How does a small helical protein hold on to a surface where greasy side chains lie among charged ones and exposed backbone? It has to cover the hydrophobic patches while leaving each polar group either a partner or access to water. That is the problem posed by this site on a CBS domain-containing protein from Eubacteriales. All structures and binding effects here are computed, and none has been measured.

Target sequence: MKLKEIMTPSVVRIHPEETVDVAARMLTHYNIGALPVCDDQGRLVGMITDRDVVIRCVASGHLPEKTHVRDIMTGRVVCGSPEMDTGVAAHLMGREQVRRLPVVEQGRLCGMVSVGDLACIDETNYDAAEALGGICTNLLEK

Starting minibinder, 92 residues: SLMIEKEFIALIEELKDFSEEFAEAKRTGKYSKKLLRRAKRLLNDVKKLYDKIERAYEESGKSDEKLHEMIWDLFILSQLMELIIEIIEKNQ

Structure prediction before any mutation:
């Protein structure tokens, strides 16, 4: 099973120029721990987490309403591709201790996968060779 | 730019070929030292190209869409190659 088959394609996201207080309110409102950060063209440029807000803004003495998301976000985070096997994704999420996995295609956010979406996946029953081959084939066909 | 795209395609082709070798090792249960060395070399190649492209992307003022695309592609591939190396090592 591939991530494109189970992912949520309409993903709540925030702009890198937005302020951290807006990010914090969105994290609370949607009851999520991480927001993908995308530019006006939908390109994924990072993720901002509740931990980022606490550690890199509040604890560092910065005002959330005067701090931009791009200044405290994490620029590269564990992510998947639409052709990635769900078992590989479940394993990566477990290893990296993340509850939400952005799915990226052509540098753009195309979906999100949660721990709940993968609840029935056996992390020991996955095909890394098929995942690698599928991703490479997709990249070569572009 | 054009040279970088050629390097990218060549690396993806090599990774695809490696995926077939790895699949065969899985089917036979025979994970050779040669396979492990190739996997580690390929991960190193992915990381080196990633660093090269990231530098070029920053020099462009973070505006080159194709470089941005390749950065994410290589990042995803590096994650997967790290996992594959773990699998091979556990089966040594």
């Amino acid at each position: 099973m591939k991530l494109k088959e189970i992912m949520t394609p309409s993903v709540v996201r925030i702009h890198p120029e937005e302020t951290v207080d807006v990010a914090a309110r969105m994290l609370t409102h949607y009851n999520i721990g991480a927001l993908p950060v995308c530019d006006d063209q939908g390109r994924l440029v990072g993720m901002i987490t509740d931990r980022d807000v606490v550690i890199r803004c509040v604890a560092s003495g910065h005002l959330p309403e005067k701090t931009h998301v791009r200044d405290i976000m994490t620029g590269r985070v564990v992510c998947g591709s639409p052709e990635m096997d769900t078992g590989v994704a479940a394993h990566l999420m477990g290893r990296e201790q993340v509850r939400r996995l952005p799915v990226v295609e052509q540098g753009r956010l195309c979906g999100m996968v949660s721990v709940g979406d993968l609840a029935c996946i056996d992390e020991t029953n996955y095909d890394a060779a098929e995942a690698l081959g599928g991703i490479c084939t997709n990249l070569l066909e572009k | 730019s054009l040279m970088i795209e050629k390097e990218f395609i060549a690396l993806i082709e090599e990774l695809k070929d490696f995926s077939e070798e790895f699949a065969e090792a899985k089917r036979t249960g025979k994970y050779s030292k040669k396979l492990l060395r190739r996997a580690k070399r390929l991960l190193n190649d992915v990381k080196k190209l990633y660093d090269k492209i990231e530098r070029a992307y920053e020099e462009s003022g973070k505006s080159d869409e194709k470089l941005h695309e390749m950065i994410w592609d290589l990042f995803i591939l590096s994650q997967l190659m790290e996992l594959i190396i773990e699998i091979i090592e556990k089966n040594q």

The binder's first helix lies against the target from Asp127 to Leu140. Its third helix shares that stretch and reaches across to target residues including Leu44, Cys79 and Arg108. Each mutant is made from, and compared with, the working design, meaning the best so far.

What happens when E13W, L77W and M81Y are made together?

Prediction: Computed binding goes down sharply. Beforehand, binder Glu13 rests on target Leu140 and binder Met81 on target Leu132, while binder Leu77 only grazes that helix. The mutant cannot be placed reliably, so crowding by the larger rings is only a possible explanation.

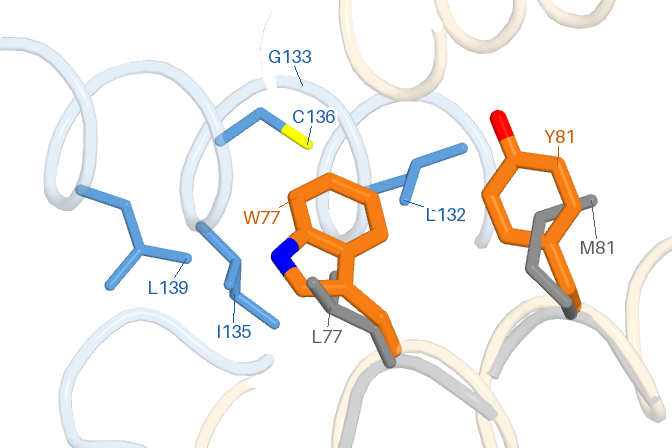
L77W and M81Y laid onto the earlier pose near target Leu132, Ile135 and Cys136, with old side chains gray, new ones orange and target residues blue. Only one of the repeated predictions is pictured each time, with dashes for its possible hydrogen bonds; the text follows the consensus of the predictions, so the two can differ.

How does the combination of S19I, W72F and I76K fare?

Prediction: It is predicted to be strongly deleterious, and no dependable pose emerges. Binder Trp72 normally hydrogen-bonds to the backbone of target Leu44, and binder Ile76 touches target Cys79. Phenylalanine lacks the ring NH and lysine brings a charge, but neither effect can be separated from replacing binder Ser19 beside target Leu132.

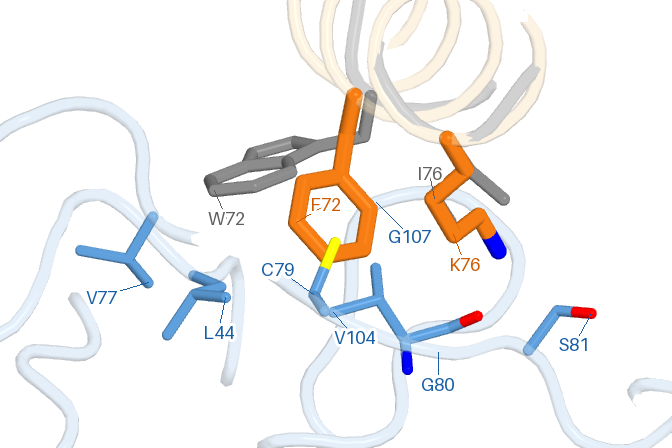
W72F and I76K laid onto the earlier pose, with target Leu44, Cys79 and Val104.

What follows from E69D, I76Y and L83Q?

Prediction: Computed binding goes down a long way. The binder shifts, and its Tyr76 meets target Ile135 instead of Cys79. Its Asp69 loses target Gln106, and its Gln83 merely brushes target Tyr126. Other contacts go too, including a salt bridge to target Arg108, suggesting a disturbance of the whole fit.

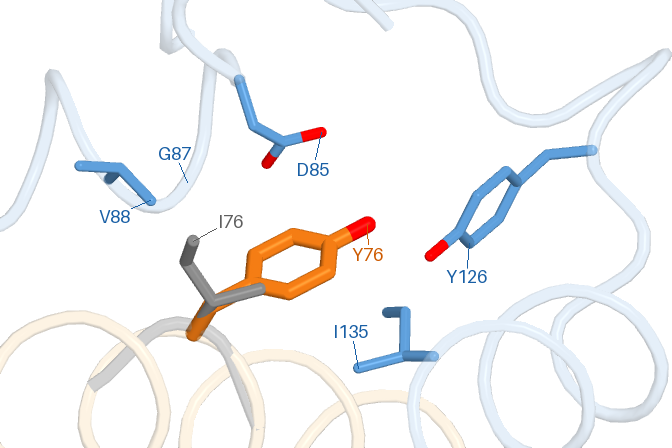
I76Y with the old binder laid onto the new pose, near target Val88, Tyr126 and Ile135.

What does L80I do on its own?

Prediction: Computed binding goes up, and the edit enters the working design. On the third helix, Ile80 keeps target Ala131 and Leu132 and adds Met84. Binder Leu77 also settles against target Ile135, and binder Leu83 against target Leu92 and Arg95. Moving the side chain's branch point probably suits this hydrophobic patch better.

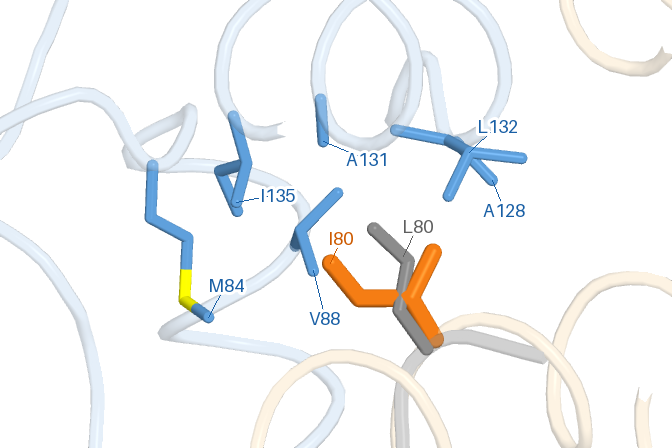
L80I among target Met84, Ala131 and Leu132.

What about I12L, I76M and M81R?

Prediction: This set is predicted to be highly deleterious. Binder Met76 reaches more of the target, adding Gly80, Ser81 and Met84, but binder Leu12 loses target Cys136 and binder Ile80 loses target Ala131. The new Arg81 puts a charge beside the target's hydrophobic Leu132, a plausible cost that this mutant does not isolate.

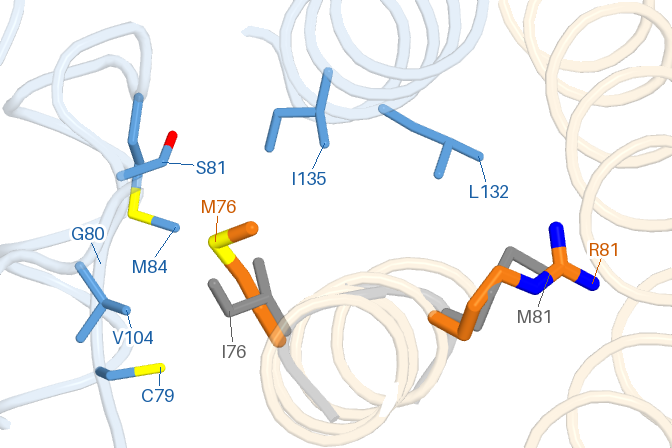
I76M and M81R near target Cys79, Met84 and Leu132.

How does the design respond to W72Q?

Prediction: Computed binding goes down steeply. The tryptophan spans target Leu44, Arg76, Cys79, Val104 and Gly107, whereas glutamine scarcely reaches Cys79. The hydrogen bond to the target's Leu44 backbone disappears, as does the one from binder Gln79 to the target's Cys79 backbone. The large ring seems to anchor its neighbours as well as itself.

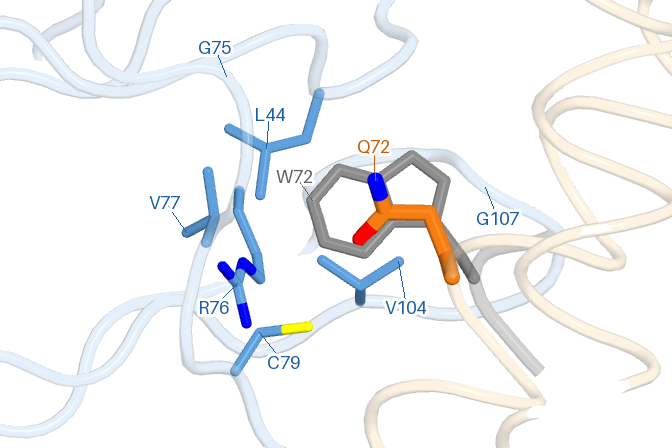
W72Q beside target Leu44, Cys79 and Val104.

What is the effect of K26E, E65D and L83F?

Prediction: The combination is predicted to be beneficial, and all three edits are kept. Binder Asp65 retains the salt bridge to target Arg108 and adds one to Arg43. Binder Phe83 stays on target His91, exchanging Leu92 and Arg95 for Val88, Tyr126 and Ala128. Either change might outweigh the apparent cost at binder Glu26, where a salt bridge to target Asp127 becomes a meeting of like charges.

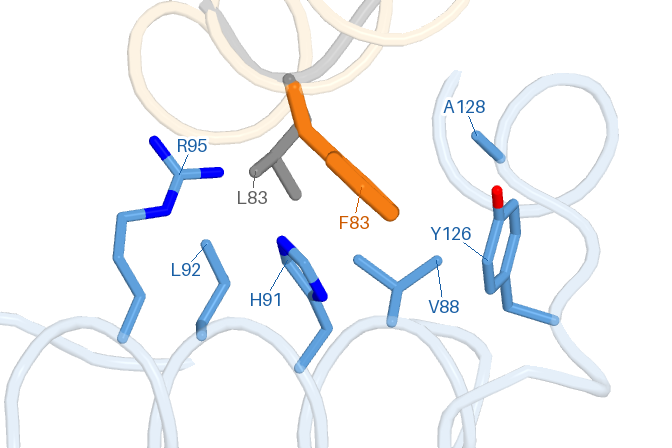
L83F among target Val88, His91, Tyr126 and Ala128.

Where do H68L, Q79V and I84Y lead?

Prediction: Computed binding goes down heavily, leaving no trustworthy pose. In the working design, His68 and Gln79 hydrogen-bond to the target backbone at Leu44 and Cys79, which leucine and valine side chains cannot do. Tyrosine may also be too bulky where binder Ile84 meets target Ala128 and Leu132.

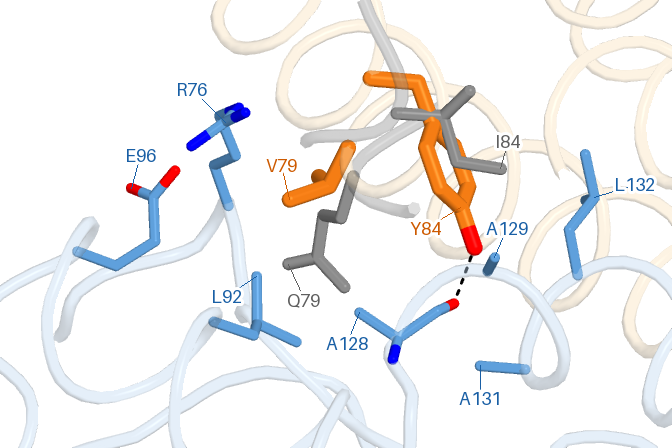
I84Y and Q79V with target Leu92, Ala128 and Leu132.

What comes of E13D, E69K and F83H?

Prediction: These edits are predicted to be severely deleterious, and the binder's placement becomes uncertain. Binder Glu69 pairs with target Arg108 in the working design, so lysine could turn attraction into repulsion. A more polar ring at binder position 83, or a shorter acid beside target Leu140, could also contribute.

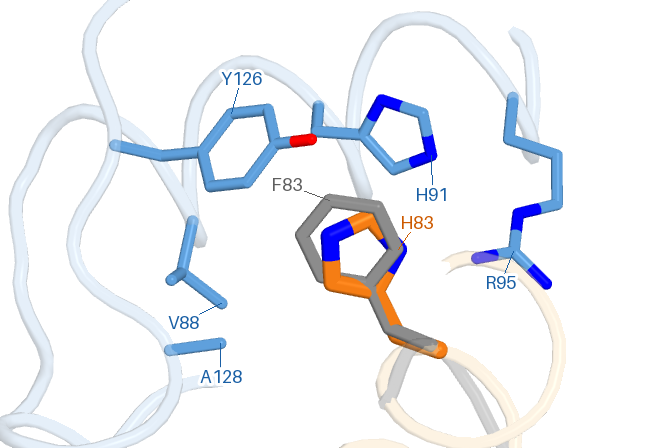
F83H laid onto the earlier pose, near target Val88, His91 and Tyr126.

How does a mutant carrying Y50H, D65T and Q79E compare?

Prediction: Its computed binding goes down markedly. Binder His50 loses the tyrosine's hydrogen bond to target Arg76, and binder Thr65 gives up the salt bridges to target Arg43 and Arg108. Binder Glu79 pairs with target Arg95, but loses its backbone hydrogen bond and sits near target Glu96. The new ion pair apparently cannot repay these losses.

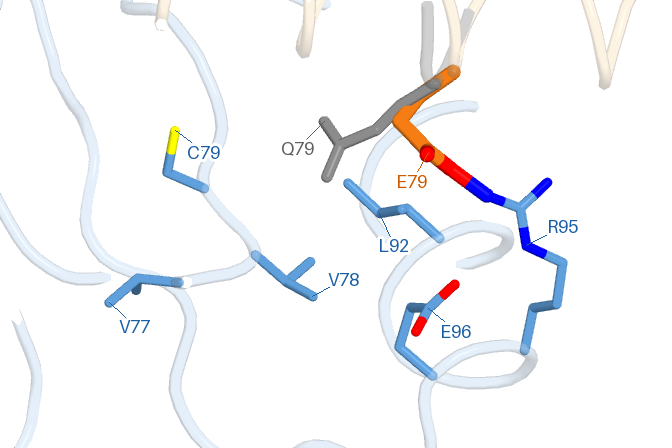
Q79E near target Cys79, Arg95 and Glu96.

What does Q79K do alone?

Prediction: Computed binding goes down. Lysine forms a salt bridge with target Glu96 and still touches Leu92, but gives up Val78 and the hydrogen bond to the Cys79 backbone. Binder Ile80 also slips off target Ala131. A neutral amide matched to the backbone appears more valuable here than a charge pair.

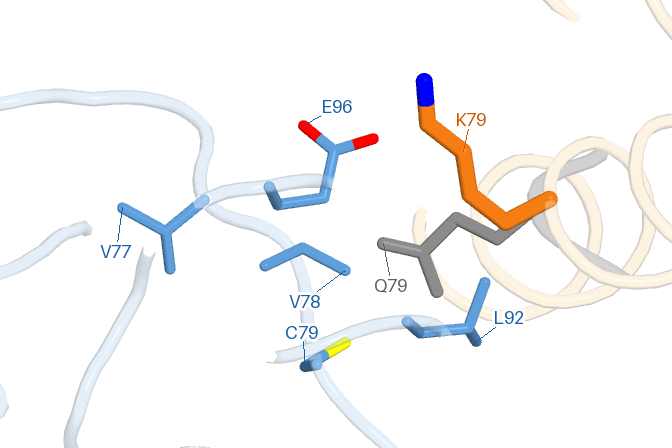
Q79K near target Val78, Cys79 and Glu96.

What happens with F18E, on the first helix?

Prediction: The edit is predicted to be neutral and is not carried forward. Binder Phe18 leans on target Leu132, while glutamate finds no lasting partner. Elsewhere, binder Phe75 gains target Cys79 and binder Glu86 loses its salt bridge to target Arg95. The ring may be dispensable because other binder residues also cover that leucine.

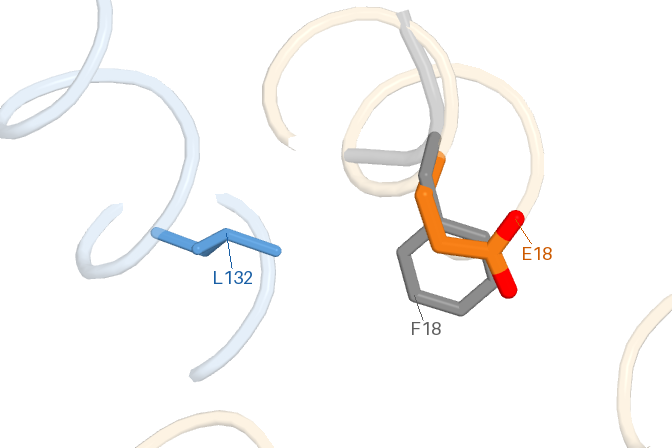
F18E beside target Leu132.

And F75L, on the third helix?

Prediction: Computed binding goes up, so Leu75 joins the working design. Leucine keeps target Arg76 and releases Val77, which binder Trp72 now touches. Binder Ile76 gains target Gly80, although binder Leu77 loses target Ile135. The smaller side chain may let its neighbours sit closer to this target loop.

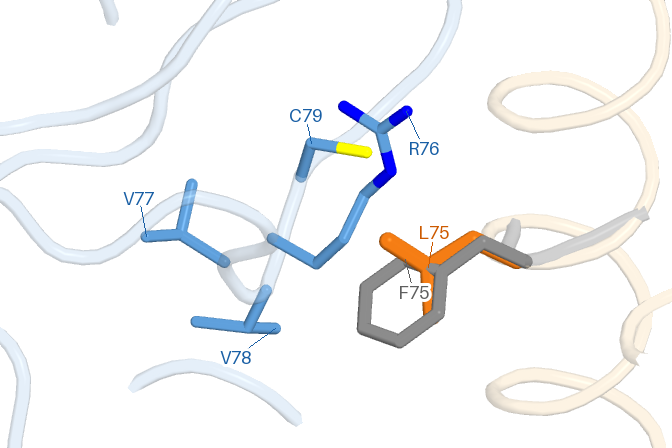
F75L beside target Arg76 and Val77.

How does E26F turn out?

Prediction: It is predicted to be deleterious. The edit removes a negative charge near target Asp127 and lays a ring against target Tyr126. Both changes look favorable, so the contacts do not explain the result. The binder keeps Glu26.

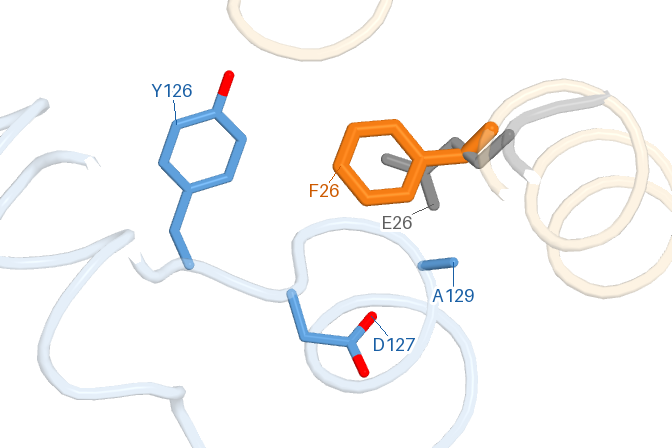
E26F near target Tyr126 and Asp127.

What does W72L change?

Prediction: Computed binding goes down. Leucine holds target Val104 and Gly107 but loses Leu44, Arg76, Val77 and Cys79, along with the backbone hydrogen bond. As with glutamine, the smaller side chain leaves much of the site uncovered, and hydrophobicity alone seems to replace only part of what tryptophan supplies.

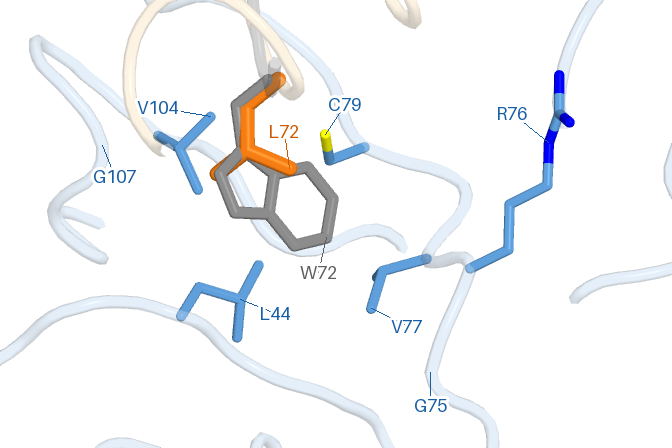
W72L among target Leu44, Val104 and Gly107.

What is the result of H68R?

Prediction: This edit is predicted to be strongly deleterious. Arginine preserves the hydrogen bond to the target's Leu44 backbone, but loses Gly107 and brings positive charge close to target Arg43. Binder Asp65 loses its salt bridge to target Arg108, and binder Leu75 leaves target Arg76. Repulsion in this arginine-rich region is a likely cause.

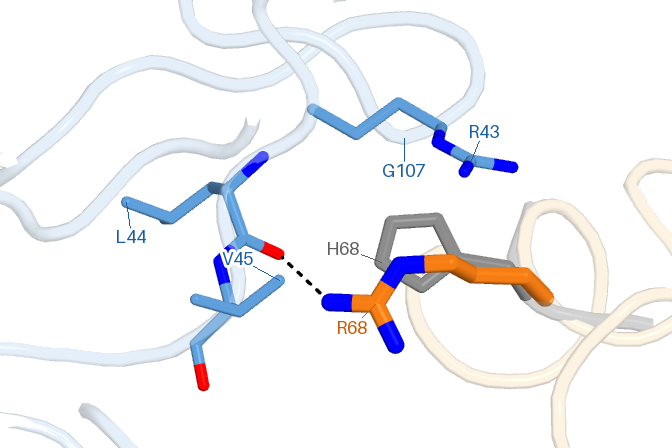
H68R beside target Arg43, Leu44 and Gly107.

How does F8Y fare?

Prediction: Computed binding is essentially unchanged, and the binder keeps Phe8. Either ring on the first helix only skims target Leu139, so the added hydroxyl probably has little to act on.

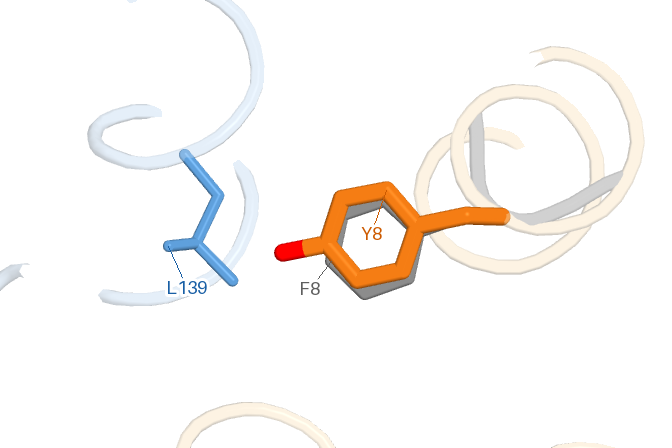
F8Y near target Leu139.

What does I76K do by itself?

Prediction: Computed binding goes down greatly. Lysine keeps target Cys79 and Ser81, loses Gly80 and adds a hydrogen bond to the backbone of Val104. Binder Glu69 even gains a salt bridge to target Lys142. The likely cost is stripping water from a charged amine at a spot that isoleucine fills without that penalty.

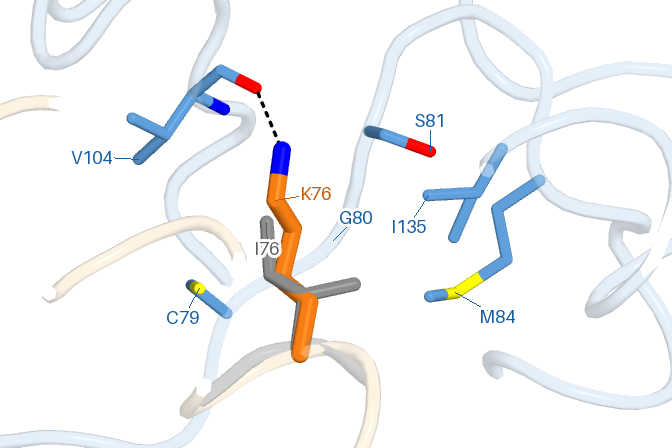
I76K among target Cys79, Ser81 and Val104.

Which design comes out best overall? It is the one carrying K26E, E65D, F75L, L80I and L83F, with a confidently modelled interface and computed binding far above that of the start.

Final sequence: SLMIEKEFIALIEELKDFSEEFAEAERTGKYSKKLLRRAKRLLNDVKKLYDKIERAYEESGKSDDKLHEMIWDLLILSQIMEFIIEIIEKNQ

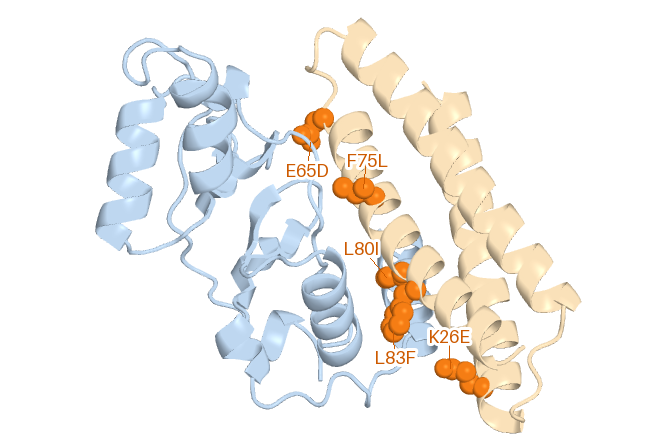
The whole final complex, with the target pale blue, the binder pale orange and side chains that differ from the start as orange spheres.

What does this target want from a binder? The predictions favor an interface carried mainly by the third helix. Tryptophan at binder position 72 combines broad packing with a hydrogen bond to the target's Leu44 backbone, and binder His68 and Gln79 also satisfy target backbone groups. Around them, shape matters: isoleucine is favored at 76 and 80, and leucine over phenylalanine at 75. Aspartate at 65, facing target Arg43 and Arg108, and phenylalanine at 83, against target His91 and Tyr126, are supported only as part of a group of edits. The first helix covers the target from Leu132 to Leu140, and tolerates the edits tried at binder positions 8 and 18.

The predictions argue against shrinking binder Trp72, putting arginine at 68 beside the target's own arginines, placing lysine at 76, or trading the backbone hydrogen bond of Gln79 for a salt bridge. They favor close hydrophobic fit and satisfied target backbone over added charges, even when those charges find a partner.